Designing a minibinder against a Pinirhizobacter PAS domain-containing protein

A tryptophan sits in a loop at this target's binding site, alongside strands bearing a tyrosine and several aliphatic side chains. The target is a PAS domain-containing protein from Pinirhizobacter, possibly just one domain of it, and the binder is a helical miniprotein of 85 residues. Every structure and outcome here reflects a model's prediction of the interface, and none is a laboratory measurement.

Target sequence: MEGGLKALHFVDLNTLLDQPWVFDEDARQRLNAWDEGVIIANATGELVYANPPAMAMHGTIRLGAVPDDYSLLHGLFTVEGRPFPSPDLPLVRAVRHGETVLESRWRIRRPDGSVLAATGSAYPLHDEDGNRVGGILLCVPMDSAGQEKPATS

Starting binder: SELAREARRRLRPGLLARVHRLVQAEMAELARQGRFDEAGRVIEEVIEEAAADPEISLRAFLHTVIALNSLLGAFRGWLRRRRRR

The two are predicted to dock like this:
């Protein structure tokens, strides 16, 4: 594949999360070009990065938001329509408990009032010594039938 | 492994979870046998195979790399705590 994916792998996002302002420009540019939403939180769960697809999905993403505020600030609801409880959010589980959360589903009420169904997976991030230093969420919209909206075959 | 390579070619909902589970199980078995260097290499080999696959989509590669690097980080933490006893 292209060297951009290998550069992201070799940059080791775990190490960069200890110093998020040194997250290098090449990695940021590559994440900005991806067609899936990417959201990264540091070790305390503060949001430190969201790429354009993630911003588009949510309408707004408040960098610096802490886990207890994710649902209120971003309009996050369960598939049943309840406000999404913070402890159950995929990214919170990854950051706080080291859980790998695969193919979770939720709904987003955007600031304009529209509602988007989403699916995503969250992963804990670790430094070189294996200490948990944050989490990453990969997310995409779903159609009304609950299927991902893939870009291509 | 061949199973991991097959799953990487067509990332679908559920296939990533299966690849993640299979790799984790292989690492755990090797670690149980005391073969820690080989357990750590399982992750690297799957990522190298994905990077070398000309048919892998960008999406499938990204999900594979992120998921397996997270698993490797957790393994390194476990191994370090075991060695500090």
């Amino acid at each position: 594949m292209e060297g951009g994916l290998k550069a992201l792998h070799f940059v080791d996002l775990n190490t960069l999360l200890d110093q998020p302002w040194v997250f290098d420009e090449d990695a940021r540019q590559r994440l900005n070009a991806w067609d899936e939403g990417v959201i990264i939180a540091n070790a305390t769960g503060e949001l430190v990065y969201a790429n354009p697809p993630a911003m588009a999905m949510h309408g707004t993403i408040r960098l610096g938001a802490v886990p207890d505020d994710y649902s209120l600030l971003h309009g996050l609801f369960t598939v049943e329509g309840r406000p999404f409880p913070s402890p159950d959010l995929p990214l919170v589980r990854a950051v706080r408990h080291g859980e790998t959360v695969l193919e979770s589903r939720w709904r987003i009420r955007r600031p304009d009032g529209s509602v988007l169904a989403a699916t995503g997976s969250a992963y804990p991030l670790h430094d070189e010594d294996g200490n948990r230093v944050g989490g990453i969420l990969l997310c995409v919209p779903m159609d009304s039938a609950g299927q991902e909206k893939p870009a291509t075959s | 492994s061949e199973l991991a390579r097959e799953a990487r070619r067509r990332l679908r909902p559920g296939l990533l979870a299966r690849v993640h589970r299979l790799v984790q199980a292989e690492m755990a078995e090797l670690a149980r046998q005391g073969r820690f260097d080989e357990a750590g290499r399982v992750i690297e080999e799957v990522i190298e195979e994905a990077a070398a696959d000309p048919e892998i989509s960008l999406r499938a590669f990204l999900h594979t790399v992120i998921a397996l690097n997270s698993l490797l980080g957790a393994f390194r933490g476990w191994l370090r705590r075991r060695r500090r006893r």

The binder initially meets the target mostly through helix 4, with some help from helix 2. Every swap is in the binder, and each variant is compared with the baseline, the best design up to that point.

1. G14R and S70Q enlarge two small residues. G14, in helix 2, hydrogen-bonds through its backbone to target E103, and S70, in helix 4, bonds to the backbone of target P124. The predicted verdict is greatly reduced binding. The model cannot place the variant reliably. Either longer side chain may crowd a close approach, but their effects cannot be separated.

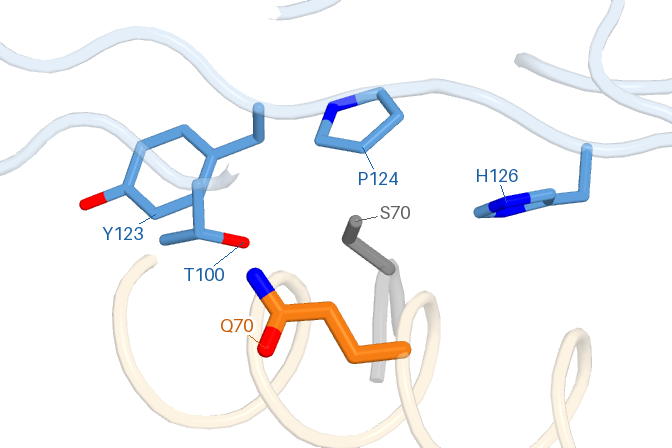
S70Q, laid onto the earlier design's pose, near target T100, Y123, P124 and H126, with the old side chain gray, the new one orange and target residues blue. Here and below, any dashes link polar atoms that lie close in one sampled model; a bond that most other predictions lack is treated as absent in the text.

2. E55D shortens a loop residue with no stable target contact, and R76Q removes a helix 4 charge that grazes target E128, D129 and G130. Carrying both, the binder is predicted to bind far worse than the baseline. No dependable pose emerges. Losing a positive charge beside an acidic loop could matter, though such light contacts hardly explain so large a drop.

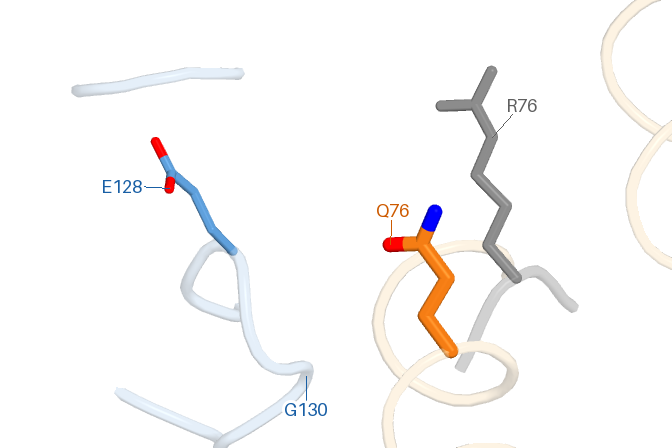
R76Q with target E128 and G130.

3. A51G alters a helix 3 residue without steady target contact, while R59I replaces a helix 4 arginine that forms salt bridges with target E36 and E148. According to the model, the pair sharply decreases binding. The binding mode becomes uncertain. Isoleucine cannot pair with carboxylates, which is the likelier cause, although glycine may also loosen helix 3.

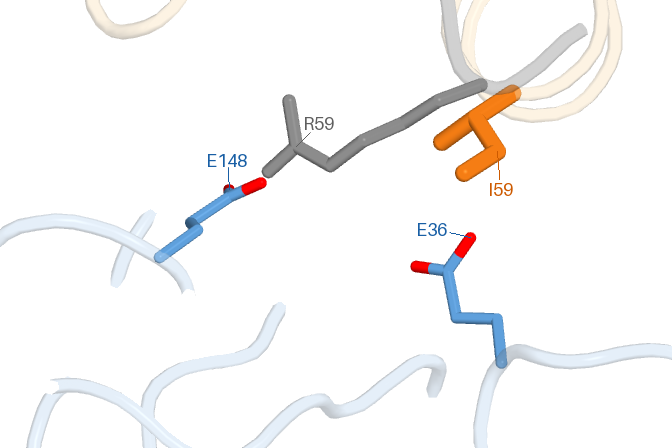
R59I with target E36 and E148.

4. P54E puts an acid in place of a loop proline that has no lasting contact with the target. Applied to the baseline, it is predicted to be binding-neutral. The glutamate finds no partner either, which probably explains the tolerance. The swap is not kept.

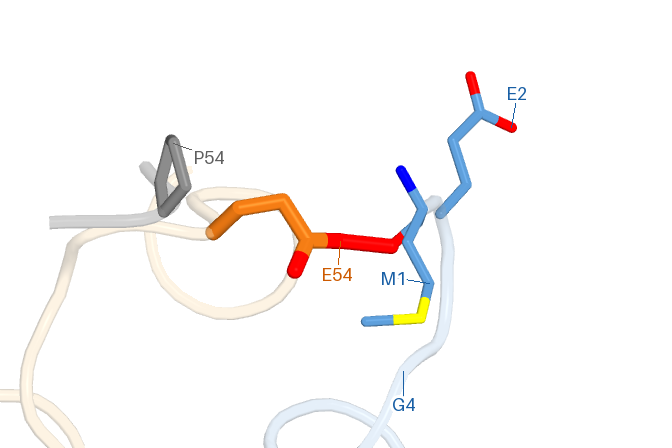
P54E with target M1, E2 and G4.

5. S70A removes the hydroxyl that bonds to the backbone of target P124, and G77H adds a ring where helix 4 skims target D129 and G130. This variant is modelled as strongly destabilizing for binding. It has no reliable placement. A lost hydrogen bond and added bulk near the loop are both plausible causes.

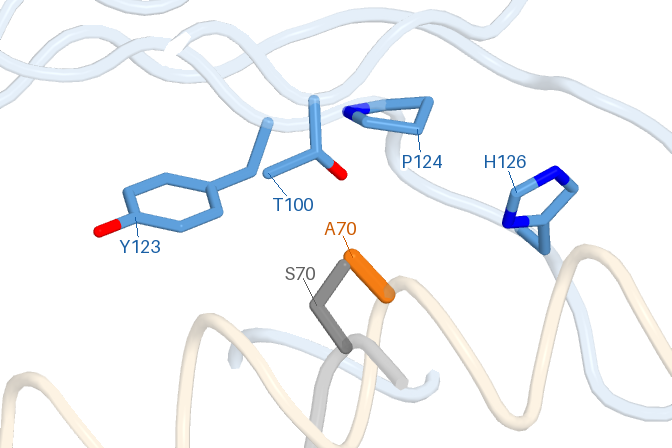
S70A with target T100, Y123, P124 and H126.

6. I47Y and A74Y introduce two tyrosines. I47, in helix 3, makes no consistent target contact, and A74, in helix 4, only brushes target H126. The computed verdict is much weaker binding. The model settles on no convincing complex. The rings might disturb the binder's own packing or crowd the target, and the contacts do not say which.

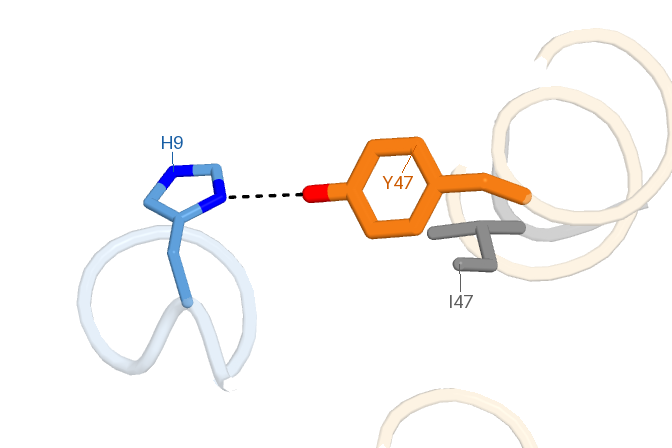
I47Y with target H9.

7. L15A trims a helix 2 residue that lightly touches target E103, and R76M puts an uncharged chain beside the target's E128 to G130 loop. With these swaps, the binder is expected to bind about as well as the baseline. The pose shifts, A15 has no steady contact, and M76 grazes target L5, D129 and G130. A charge at 76 seems dispensable in this setting. Neither swap is kept.

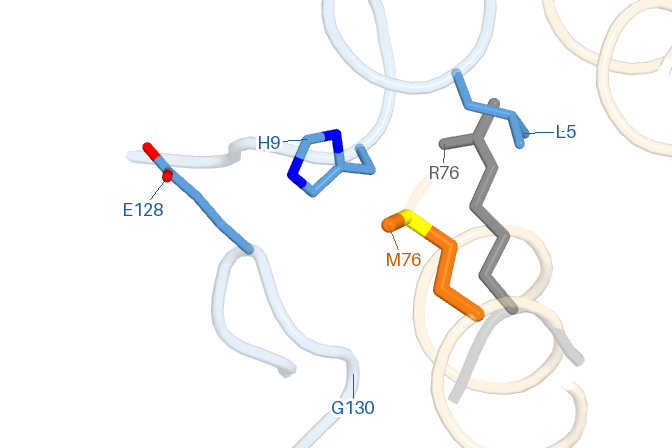
R76M with target L5, H9, E128 and G130.

8. E55Q neutralizes a loop residue that holds no target contact, and I66L reshapes a helix 4 side chain lying against target Y123, I136 and L138. In the model, the pair increases binding. Q55 stays free, while L66 rests on Y123 and L138. Binder L62 now reaches L138, binder H63 gains a hydrogen bond to Y123, and binder S70 trades its bond to P124 for one to target T100. Leucine may seat the helix better on the strands, though removing a negative charge could also help. Both swaps enter the baseline.

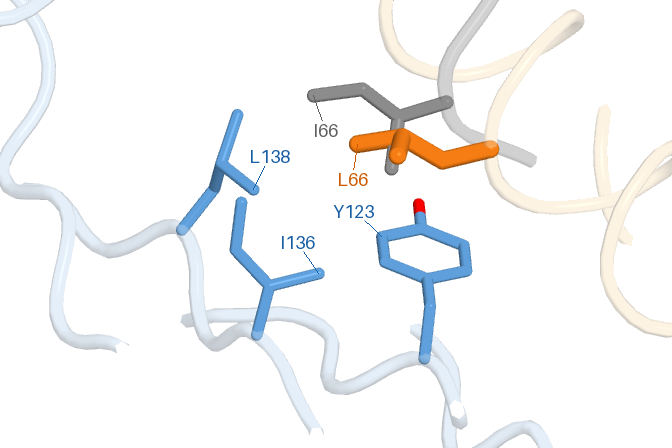
I66L with target Y123, I136 and L138.

9. R76A cuts back the arginine at the fringe of target E128, D129 and G130. Made on the new baseline, it is predicted to disfavor binding. Alanine retains only a faint contact with G130. Since methionine was tolerated in variant 7, reach may matter more than charge, although the similarly long glutamine belonged to a pair that fared badly.

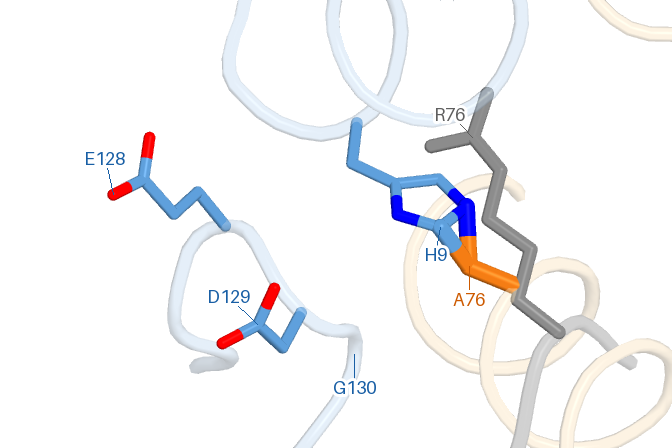
R76A with target H9, E128, D129 and G130.

10. L58P changes a residue near the start of helix 4 that leans on target W34. The model rates this swap as stabilizing for binding. Proline keeps the W34 contact and adds target E2, while binder F61 meets target K6 and binder H63 settles against target E36. Proline often suits a helix's first turn, where its missing amide hydrogen costs little, and it may stiffen this end of the interface. L58P is carried forward.

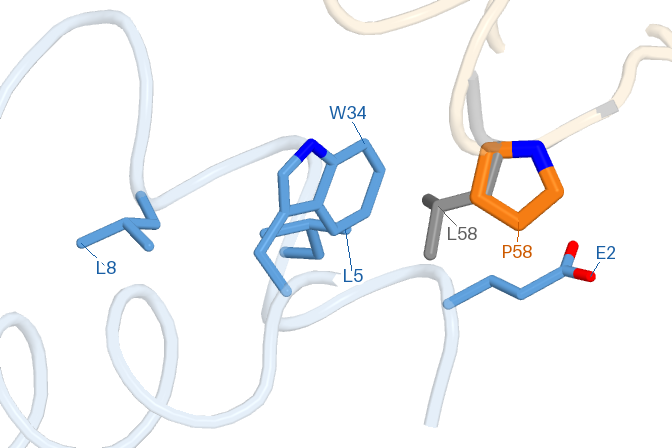
L58P with target E2, L5, L8 and W34.

11. I56A shortens a loop residue that brushes target K6, and S70A removes the hydroxyl now bonded to target T100, next to P124. The predicted verdict is reduced binding. A56 loses touch with the target, A70 keeps only the P124 contact, and the pose moves. Binder R59 exchanges its salt bridge to E148 for one to target D35, and binder F61 leaves K6. The hydroxyl may help position the helix, but I56A could share the cost.

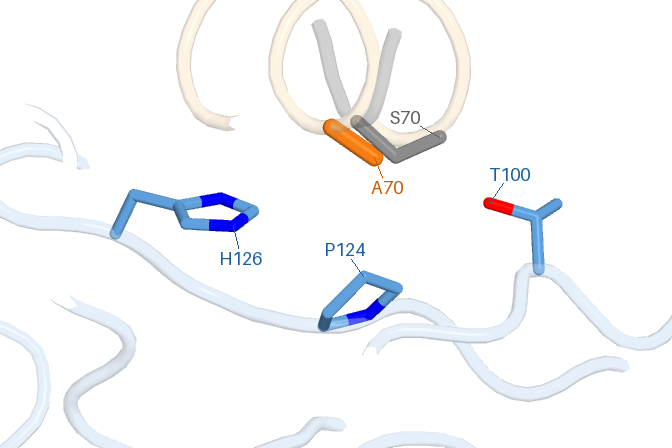
S70A with target T100, P124 and H126.

12. H63L replaces a helix 4 histidine that hydrogen-bonds to target E36 and Y123 and also lies against L138. Carrying it, the binder is computed to bind far worse than the baseline. The model can no longer dock it with confidence. Leucine offers similar bulk but no hydrogen bonds, so the likely penalty is covering polar target groups without giving them a partner.

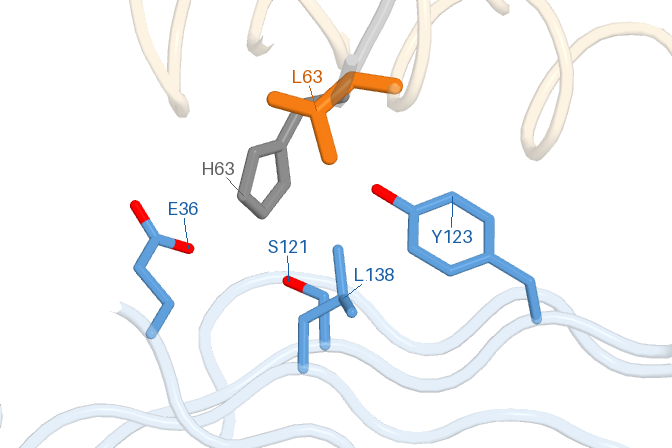
H63L with target E36, S121, Y123 and L138.

13. G77H, this time alone, adds a side chain where the binder passes close to target D129 and G130. According to the prediction, it decreases binding. The histidine presses against G130, so a closer contact need not be a better one. The target loop probably leaves little room here, which may also have contributed to variant 5.

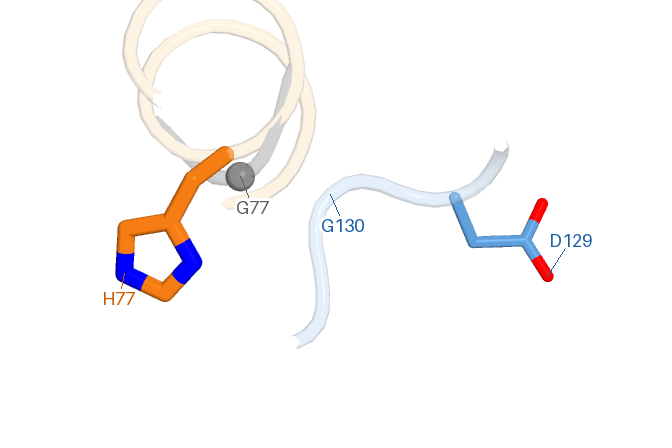
G77H with target D129 and G130.

14. F61N and L62T make neighboring helix 4 residues smaller and more polar. F61 rests on target K6, and L62 on target W34 and L138. Applied together, they disfavor binding in the model. N61 only skims K6, and T62 keeps W34 but loses L138. Less hydrophobic surface is probably buried, and both new residues are also poorer helix formers.

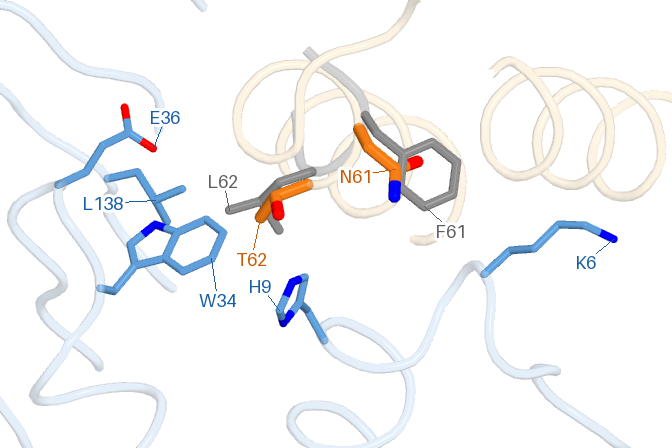
L62T and F61N with target K6, H9, W34, E36 and L138.

15. I43V trims a helix 3 residue with no regular target contact, and L62F puts an aromatic ring in place of the leucine touching target W34 and L138. This variant is predicted to stabilize binding. V43 remains out of contact, whereas F62 keeps both partners and adds target L8 and L31. Binder R59 also gains a salt bridge to target D35. Fuller occupation of a hydrophobic pocket is the likely reason, though L62F is not tested alone. Both swaps join the baseline.

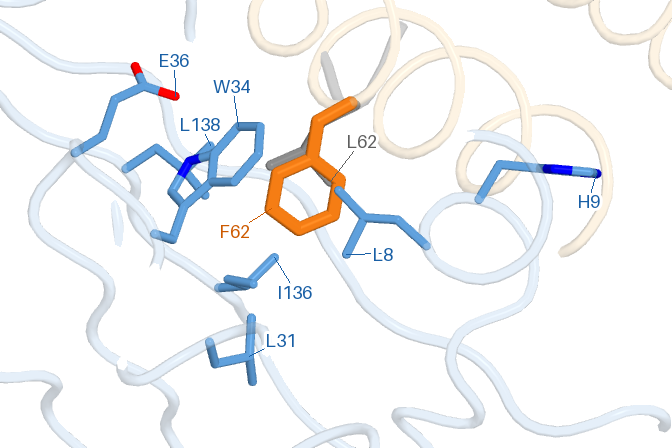
L62F with target L8, H9, L31, W34, E36, I136 and L138.

16. E26R reverses a charge in helix 2, and R41A removes one in helix 3, both at positions without steady target contact. The modelled verdict is essentially unchanged binding. Neither new residue engages the target, consistent with both lying outside the interface. The baseline stands.

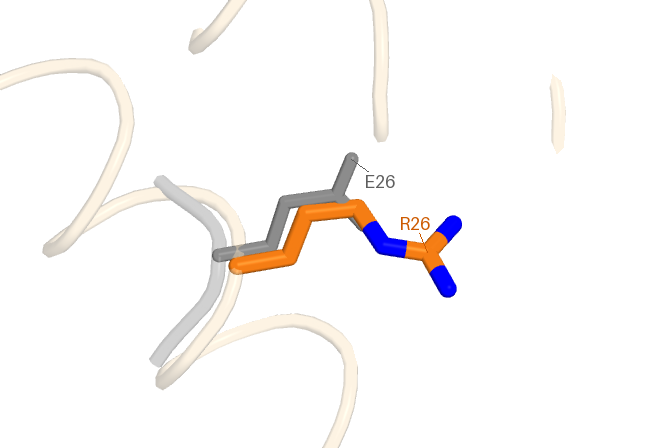
E26R, with no target residue close enough to be drawn.

17. L66W enlarges the leucine that in this baseline sits against target Y123, I136 and L138. With tryptophan there, the binder is expected to bind far worse. The ring keeps Y123 and I136 and reaches target L17, W21 and L125, but it loses L138, and binder H63 no longer packs against target E36. Despite its new neighbors, the indole seems too large to let the helix sit as before.

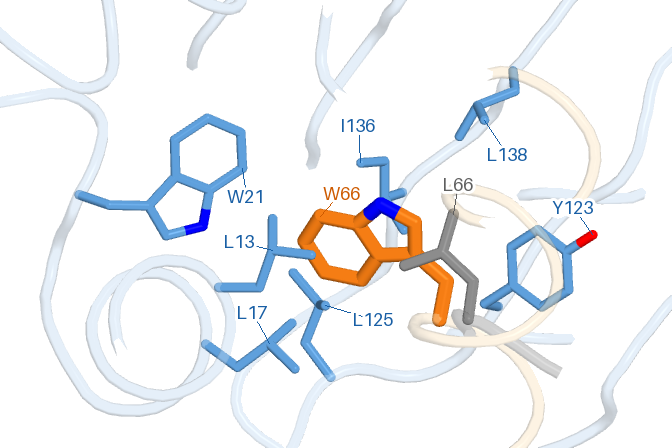
L66W with target L13, L17, W21, Y123, L125, I136 and L138.

18. F61L shrinks the residue now resting on target H9, and F75Y adds a hydroxyl to a helix 4 ring with no stable target contact. The model leaves binding about where it was. The pose shifts, and neither new residue holds a contact. The ring at 61 appears dispensable, which hints that L62T mattered more in variant 14. Neither swap is kept.

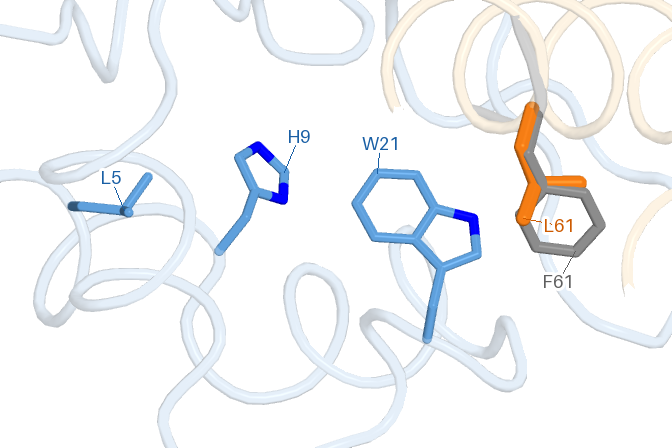
F61L with target L5, H9 and W21.

The best design is variant 15, which carries I43V, E55Q, L58P, L62F and I66L. Its interface is modelled with confidence, and it is predicted to bind far better than the starting binder.

Final binder: SELAREARRRLRPGLLARVHRLVQAEMAELARQGRFDEAGRVVEEVIEEAAADPQISPRAFFHTVLALNSLLGAFRGWLRRRRRR

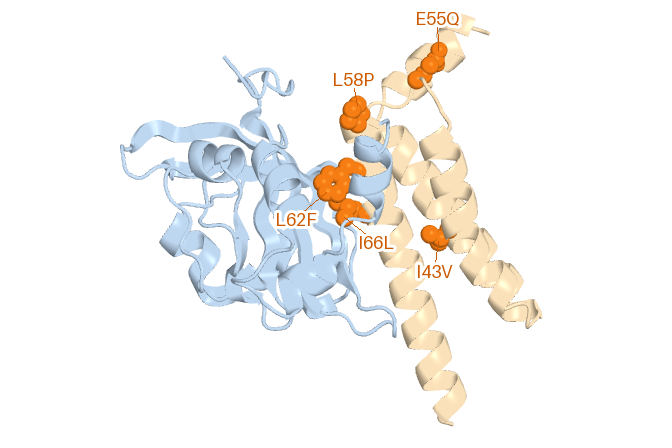
The final complex, with the target pale blue, the binder pale orange and the side chains that differ from the start as orange spheres.

The predictions favor a helix laid across the target's hydrophobic patch, with side chains sized to each site. Binder position 62 suits phenylalanine, among target L8, L31, W34 and L138. Position 66 suits leucine, against target Y123, I136 and L138, and proline at 58 does well beside W34.

Around that core, the predictions favor polar partners. The clearest is histidine at 63, bonding to target E36 and Y123. Evidence from paired swaps also supports arginine at 59, bridging to target D35 and E148, and serine at 70, bonding to target T100. Near the target's E128 to G130 loop, glycine at 77 and arginine at 76 are preferred to histidine and alanine, respectively.

The changes to avoid, by these predictions, are tryptophan at 66, leucine at 63, added bulk at 77 and small polar residues at 61 and 62 together. Positions 26, 41 and 54 tolerate the swaps tried, but a lack of target contact does not guarantee that a position is free to change.